Biochemist: The target is GrpE from Candidatus Kerfeldbacteria, a member of the family of nucleotide exchange factors for the chaperone DnaK.

Its sequence is: MTYTMSTDDNKTSQDPFDPIADQPNDEADTRKTAKAKKKDELVTLKEQCAEYLGGWQRARADYDNLQRETTRRIGETIRHANEEFILELLPMADYFSYAFKGVPEEDRGSDWLTGIEHIQTNFMRIMESHGVTPIETVGQPFDPHVHEALEEVAGGESGIIAEEVAAGFKLNDKVIRIAKVKIYK

The starting design, a 71-residue minibinder, is: GPDQEFLIDAYREIRDLLEAGDEREARRVIREIERRFGVDVSEDVRGGPDEDRPYLEMLALFVKVLDRLFN

Computed backbone of the complex, before any changes:
Amino acid sequence: MTYTMSTDDNKTSQDPFDPIADQPNDEADTRKTAKAKKKDELVTLKEQCAEYLGGWQRARADYDNLQRETTRRIGETIRHANEEFILELLPMADYFSYAFKGVPEEDRGSDWLTGIEHIQTNFMRIMESHGVTPIETVGQPFDPHVHEALEEVAGGESGIIAEEVAAGFKLNDKVIRIAKVKIYK
Amino acid sequence: GPDQEFLIDAYREIRDLLEAGDEREARRVIREIERRFGVDVSEDVRGGPDEDRPYLEMLALFVKVLDRLFN
């Protein structure tokens, strides 16, 4: 709500005691000059009101711009903090891999293993909702932009990834942890 | 944030306790975090082997807390 500068635009009535017009025009000239001076003052006040309105509009625009910039900076700060937090928790993905190691094939599908798989799925869902995706490995061609080859093994097509040693991840298409793999020679 | 720093420290503490074989203390820390964030992981790990249960509880705990914090 804009508060306009309050000026007394309700002028007092002119000349309730104005002298009789039979006198020399010195009073008429004085009244013409006073009326022109009042008109100049009104124009000046209107210009001052326009200046204040312009100042208020600029201040409002500056406030709006600051508010947008503040919101953008908060979003960037949250994203950066979440990246650091995600990087600290990524080793939990390794624990899921360890948990599945050595499970006999006949135990696959048991209620408790299904529960672990559900927990892993929820973990990955949360990571993916924040832009984290796993780097594909086994069966894929080796790509040095996203994979690091630790060892070459026999028994497959040369240059194809044979085994994932450590999971890799991207965050919003940026590699934040390279996948460590074994490749076929 | 202060919750994120607390959780990182808690994760490292539980991990270290479990690697040292101190399951009693690890479970105590897990329960403390459950109370702080209003979650319960006992049903998520029911039926699993007792020797893996503390690790499964840790995993379920952090998944639930992360879900609470980011959703």
């Amino acid at each position: 709500m804009t508060y306009t500068m309050s000026t007394d635009d309700n002028k007092t009535s002119q000349d309730p005691f104005d002298p009789i017009a039979d006198q020399p025009n010195d009073e008429a000239d004085t009244r013409k000059t006073a009326k022109a001076k009042k008109k100049d003052e009104l124009v000046t006040l209107k210009e001052q009101c326009a200046e204040y309105l312009g100042g208020w509009q600029r201040a409002r625009a500056d406030y709006d711009n600051l508010q947008r910039e503040t919101t953008r900076r908060i979003g960037e700060t949250i994203r950066h903090a979440n990246e650091e937090f995600i990087l600290e928790l990524l080793p939990m993905a390794d624990y899921f891999s360890y948990a599945f190691k050595g499970v006999p094939e006949e135990d696959r599908g048991s209620d408790w293993l299904t529960g672990i798989e559900h927990i892993q799925t929820n973990f990955m869902r949360i990571m993916e909702s924040h832009g984290v995706t796993p780097i594909e490995t086994v069966g894929q061609p080796f790509d040095p932009h996203v994979h690091e080859a630790l060892e070459e093994v026999a028994g497959g097509e040369s240059g194809i990834i044979a085994e994932e040693v450590a999971a890799g991840f991207k965050l919003n298409d940026k590699v934040i942890r390279i996948a460590k793999v074994k490749i076929y020679k | 944030g202060p919750d994120q720093e607390f959780l990182i420290d808690a994760y490292r503490e539980i991990r270290d306790l479990l690697e040292a074989g101190d399951e009693r203390e690890a479970r105590r820390v897990i329960r403390e975090i459950e109370r702080r964030f209003g979650v319960d992981v006992s049903e998520d790990v029911r039926g699993g082997p007792d020797e893996d249960r503390p690790y499964l509880e840790m995993l379920a705990l952090f998944v639930k807390v992360l879900d609470r914090l980011f959703n």

Where does it sit?

Structural biologist: On a mostly helical, hydrophobic surface that includes the target's Phe85, Leu89, Met92, Tyr95, Trp112, Ile116 and Ile119, with polar Asn82 and Glu88 alongside. The binder faces it mainly with helices 1 and 4. All structures and outcomes here are computed, so real binding may differ.

Biochemist: Take Glu19Thr in the binder. Is predicted binding stronger or weaker than for the parent, our best design so far?

Structural biologist: Neither; about equal. Glu19, in helix 1, only grazes the target's Tyr95, and threonine makes no lasting contact, so little seems to be at stake. The parent stays.

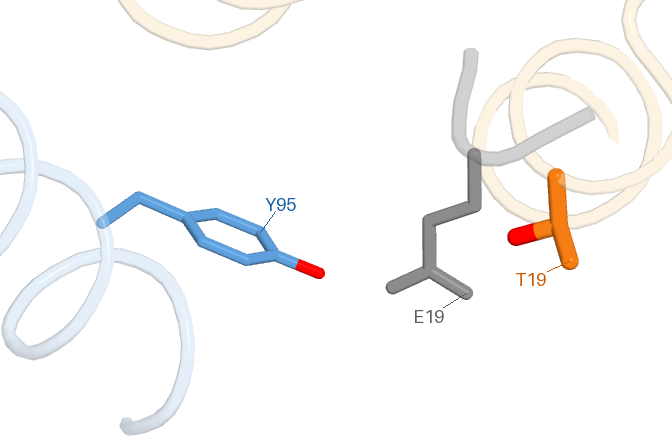
Glu19Thr near the target's Tyr95, with the old side chain gray, the new one orange and target residues blue. Throughout, dashed lines are the polar contacts of just the one model drawn; the text counts only contacts that most of the models share.

Biochemist: Can Ser42Thr, Gly48Val and Leu61Pro together be regarded as beneficial?

Structural biologist: No, they are predicted to be very detrimental, and the mutant has no reliable placement on the target. Ser42 in helix 3 and Leu61 in helix 4 have no regular target contact, while Gly48, in a loop, brushes the target's Trp112. Proline could disrupt helix 4, but this mutant cannot separate the causes.

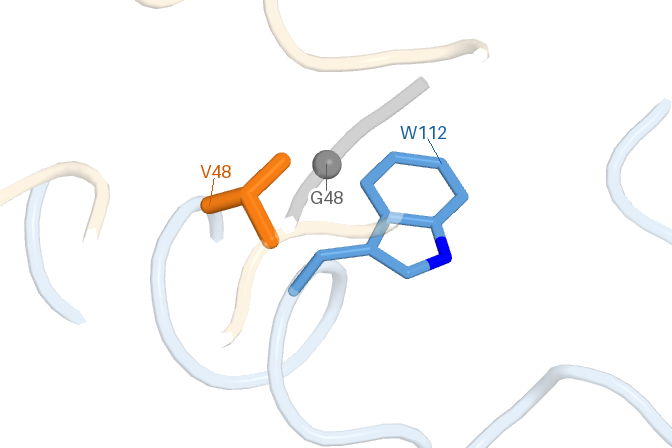
Gly48Val beside the target's Trp112, with the mutant overlaid on the parent's pose.

Biochemist: Does Gln4Lys reduce the binder's affinity?

Structural biologist: No, predicted affinity is about the same. Both side chains reach from helix 1 to hydrogen-bond with the target's Asn82 and lie against Phe85. We keep glutamine.

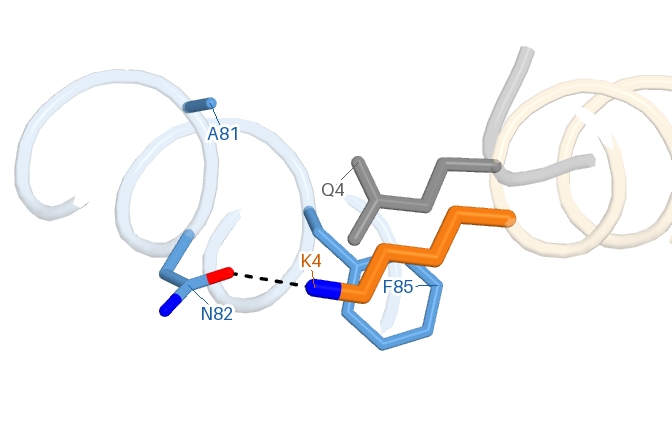
Gln4Lys with the target's Ala81, Asn82 and Phe85.

Biochemist: Is the interaction likely to be reinforced by Arg12Leu, Leu66Phe and Asn71Asp?

Structural biologist: No, it is likely to be badly undermined, with no trustworthy pose. In the parent, Arg12 in helix 1 forms a salt bridge with the target's Glu88, Leu66 in helix 4 nestles against Phe85, Leu89 and Ile126, and terminal Asn71 skims Arg125. Leucine cannot make that bridge and phenylalanine may crowd its neighbors, though neither is tested separately.

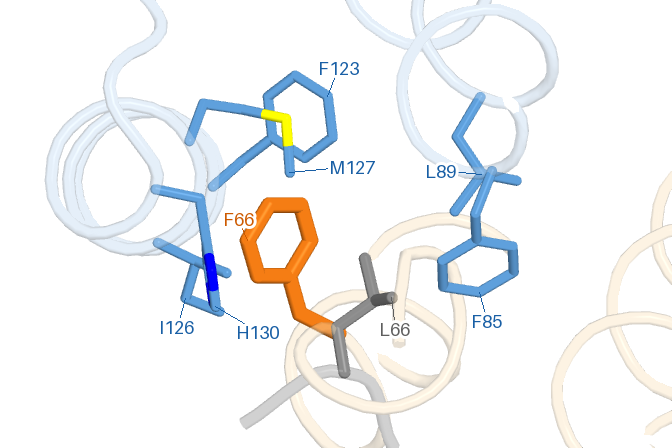
Leu66Phe overlaid on the parent's pose, among target residues including Phe85, Leu89 and Ile126.

Biochemist: Is the mutant with Gly48Val alone a poorer binder than the parent?

Structural biologist: Yes, it is predicted to be poorer, and its placement is uncertain. Branched valine may fit badly where glycine lets the loop pass the target's Trp112. The loss is smaller than with Ser42Thr and Leu61Pro present, so at least one of those probably adds harm.

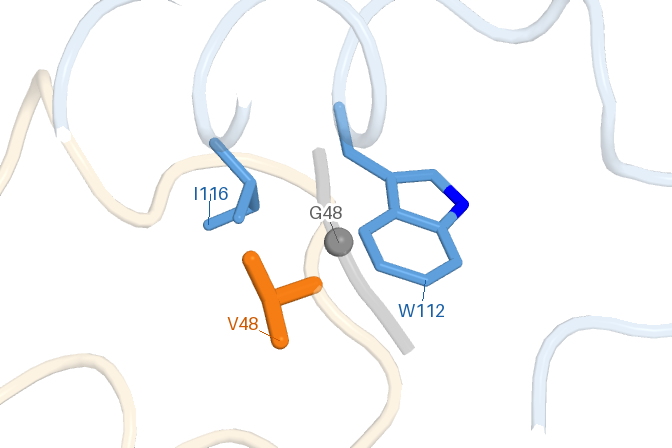
Gly48Val near the target's Trp112 and Ile116.

Biochemist: Is the Leu56Tyr mutant a stronger or weaker binder?

Structural biologist: Stronger, in the prediction. Leu56, in helix 4, rests on the target's Ile116. Tyrosine keeps that contact and also reaches Ala99 and Trp112, so its larger ring probably covers more of this hydrophobic patch. This mutant becomes the parent.

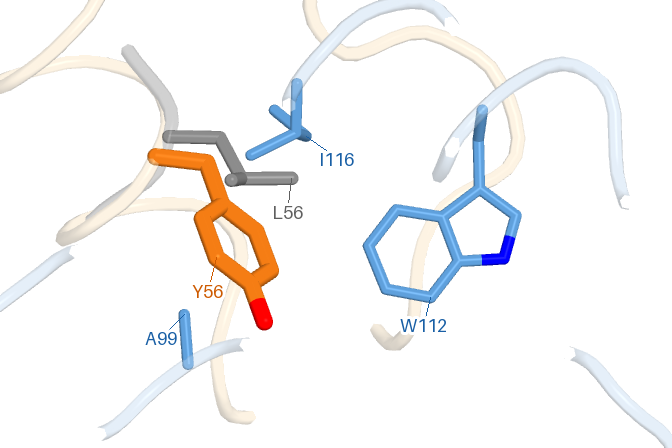
Leu56Tyr with the target's Ala99, Trp112 and Ile116.

Biochemist: Which word fits binding with Ile8Leu, Tyr56Asp and Phe62Trp: stronger or weaker?

Structural biologist: Much weaker, as modelled, with no dependable pose. In the parent, Ile8 in helix 1 meets the target's Phe85 and Glu88, and Phe62 in helix 4 meets Met92. Aspartate replaces Tyr56's ring with a charge beside a nonpolar patch, which makes it a suspect, but bulky tryptophan could also matter. We keep the parent.

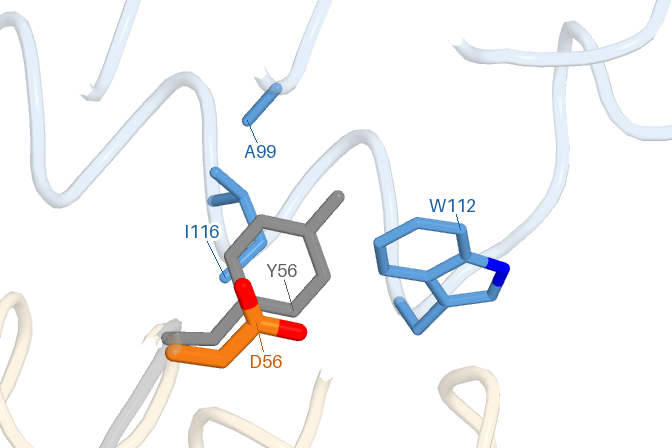
Tyr56Asp with the target's Ala99, Trp112 and Ile116.

Biochemist: Can Leu66Asn be considered beneficial for engaging the target?

Structural biologist: No, the predicted loss is large. Asparagine keeps leucine's contact with the target's Ile126 but gives up Phe85 and Leu89. Helix 1 suffers too: Gln4 loses its hydrogen bond to Asn82, Leu7 leaves Phe85 and Ile8 leaves Glu88, although Arg15 gains a salt bridge with Glu88. A polar amide here apparently unsettles this whole end of the interface.

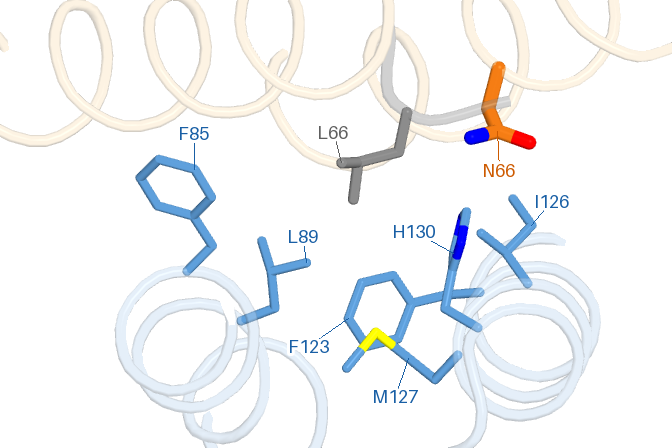
Leu66Asn among target residues including Phe85, Leu89 and Ile126.

Biochemist: Does Gln4Arg lower affinity?

Structural biologist: No, computed affinity stays much as it is. Like glutamine and lysine, arginine donates a hydrogen bond to the target's Asn82 and leans on Phe85. Positive charge seems to add nothing, and Gln4 remains.

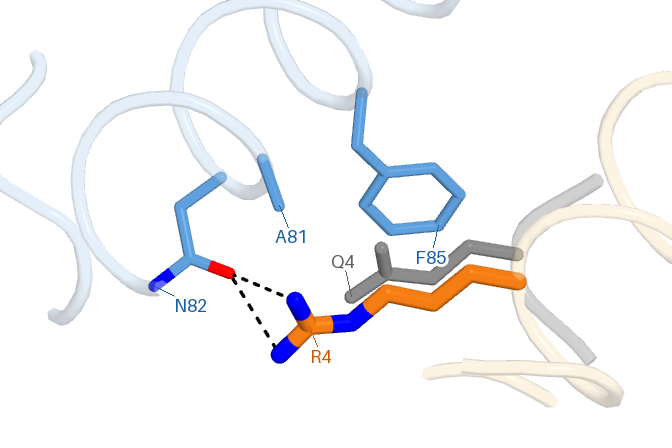
Gln4Arg with the target's Ala81, Asn82 and Phe85.

Biochemist: Is Tyr55Phe likely to reinforce the interaction?

Structural biologist: No, it is expected to leave it about the same. Either ring, in helix 4, lies against the target's Tyr95, so the hydroxyl looks dispensable in this parent. Elsewhere the binder's Asp44 gains contact with Ile119, while its Leu59 loses Met92. Tyrosine stays.

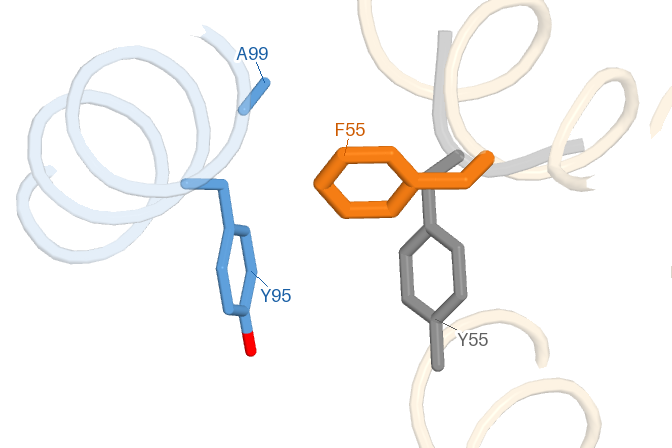
Tyr55Phe with the target's Tyr95 and Ala99.

Biochemist: Do Tyr11Trp, Arg12Glu and Asp44Trp make a poorer binder?

Structural biologist: Yes, poorer by prediction. Trp11, in helix 1, keeps tyrosine's contact with the target's Met92 and adds Tyr95. Trp44, in helix 3, presses on His118, Ile119 and Asn122, whereas aspartate only skirts Gly115, Ile116 and Ile119. But Glu12 loses the salt bridge and puts a like charge near Glu88, while the binder's Leu7 and Leu59 lose Phe85 and Met92, respectively. The charge reversal is a plausible cause, though it is not isolated.

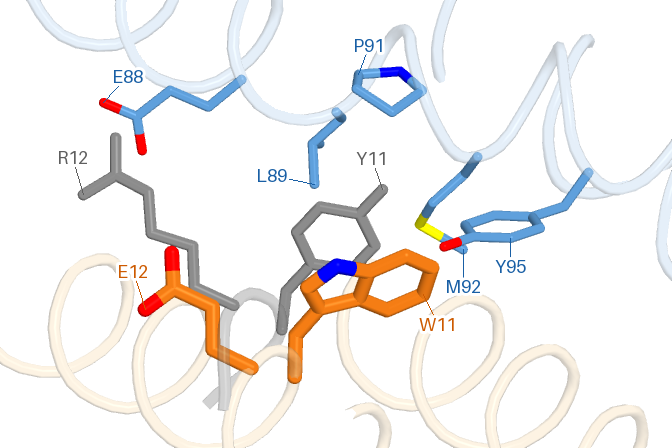
Tyr11Trp and Arg12Glu near target residues including Glu88, Met92 and Tyr95.

Biochemist: With Glu32Arg, Met58Phe and Phe62Ile, is the mutant stronger or weaker than the parent?

Structural biologist: Far stronger in predicted binding. Position 32, in helix 2, stays clear of the target. In helix 4, Phe58 replaces methionine against the target's Tyr95, and Ile62 touches Leu89 as well as Met92. The binder's Ile8 gains Leu89, Val63 gains Phe96, and Tyr55 hydrogen-bonds to Tyr95's backbone, while Ala60 loses Ile119 and Leu66 loses Ile126. A ring at 58 and a smaller side chain at 62 may seat the helix better, but no single substitution can take the credit. All three enter the parent.

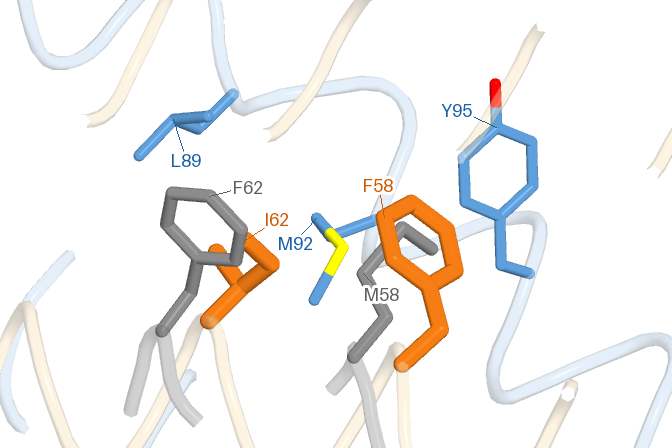
Phe62Ile and Met58Phe with the target's Leu89, Met92 and Tyr95.

Biochemist: Pick the word for binding with Gly48Ala: stronger or weaker?

Structural biologist: Neither; it is predicted to be about equal. Alanine's methyl turns a glancing touch on the target's Trp112 into real packing, but the binder's Tyr55 loses its hydrogen bond to Tyr95's backbone. The loop seems to have room for a methyl, unlike valine in the earlier parent. Glycine stays.

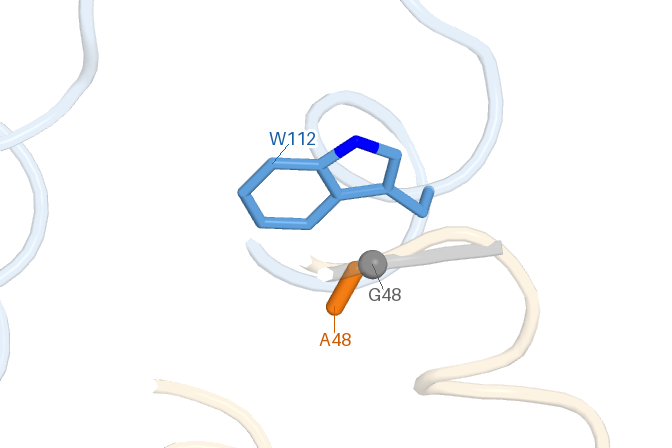
Gly48Ala beside the target's Trp112.

Biochemist: Can Ile8Leu, Asp44Ile and Gly48Ala together be regarded as beneficial?

Structural biologist: Yes, they are predicted to help. Leu8 keeps isoleucine's contacts with the target's Phe85, Glu88 and Leu89. Ile44 spreads over Gly115, Ile116 and Ile119, where aspartate rests only on Ile119. Ala48 meets Trp112, the backbone of the binder's Gly47 hydrogen-bonds to that tryptophan, and Tyr55 gains Ala99. Since Gly48Ala alone makes little difference, the gain probably needs one or both of the others, plausibly the nonpolar side chain at 44. This is the new parent.

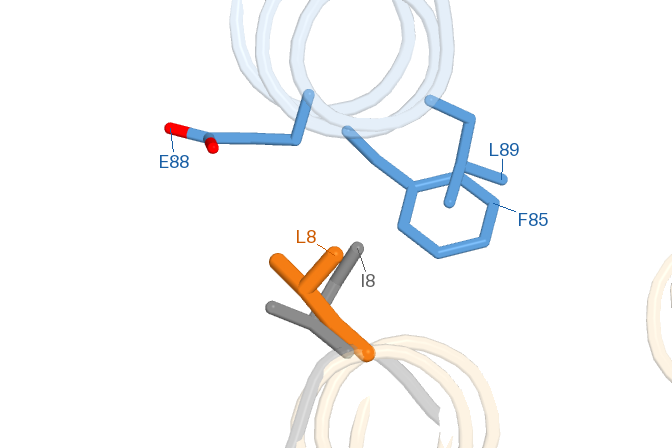
Ile8Leu with the target's Phe85, Glu88 and Leu89.

Biochemist: Do Gln4Lys, Lys64Arg and Arg68Lys reduce affinity?

Structural biologist: No, expected affinity is essentially unchanged. Lys4 again preserves the contacts with the target's Asn82 and Phe85. In helix 4, either residue at 64 hardly reaches Ile119, and neither at 68 engages the target. The parent stands.

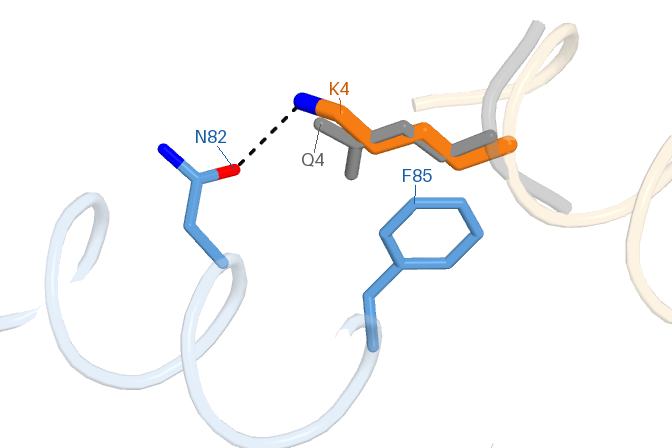
Gln4Lys with the target's Asn82 and Phe85.

Biochemist: Which design is best overall?

Structural biologist: The one carrying Ile8Leu, Glu32Arg, Asp44Ile, Gly48Ala, Leu56Tyr, Met58Phe and Phe62Ile. It is predicted to bind far better than the start, with a confidently modelled interface.

Its sequence is: GPDQEFLLDAYREIRDLLEAGDEREARRVIRRIERRFGVDVSEIVRGAPDEDRPYYEFLALIVKVLDRLFN

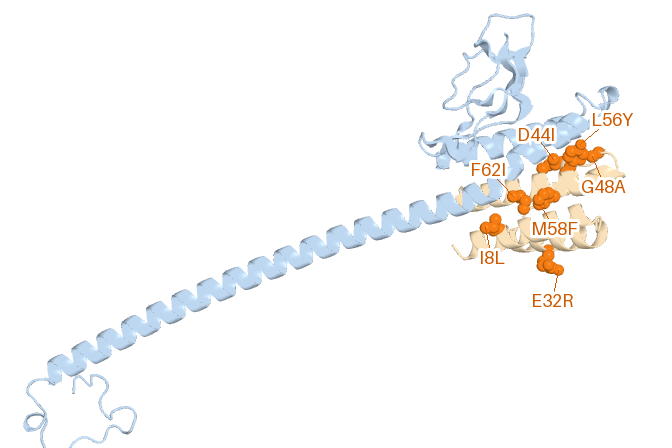
The whole final complex, with the target pale blue, the binder pale orange and side chains that differ from the start as orange spheres.

Biochemist: So what does this target want from a binder?

Structural biologist: The predictions favor a continuous hydrophobic face. On helix 4, that means aromatic rings at 55 and 58 against the target's Tyr95, tyrosine at 56 against Trp112 and Ile116, and aliphatic side chains at 59, 62, 63 and 66 along Leu89, Met92, Phe96 and Phe123. The binder's Leu8, Leu66 and Phe70 cover Phe85, its Tyr11 lies over Met92, and its Ile44 covers Ile116 and Ile119. The support for 44, 58 and 62 comes only from combined substitutions.

At the edge, the predictions favor a long hydrogen-bond donor at 4 for the target's Asn82, arginine at 12 for Glu88, and glycine or alanine at 48 beside Trp112. They argue against asparagine at 66 and valine at 48 and, less certainly, against aspartate at 56, proline within helix 4 and loss of the positive charge at 12.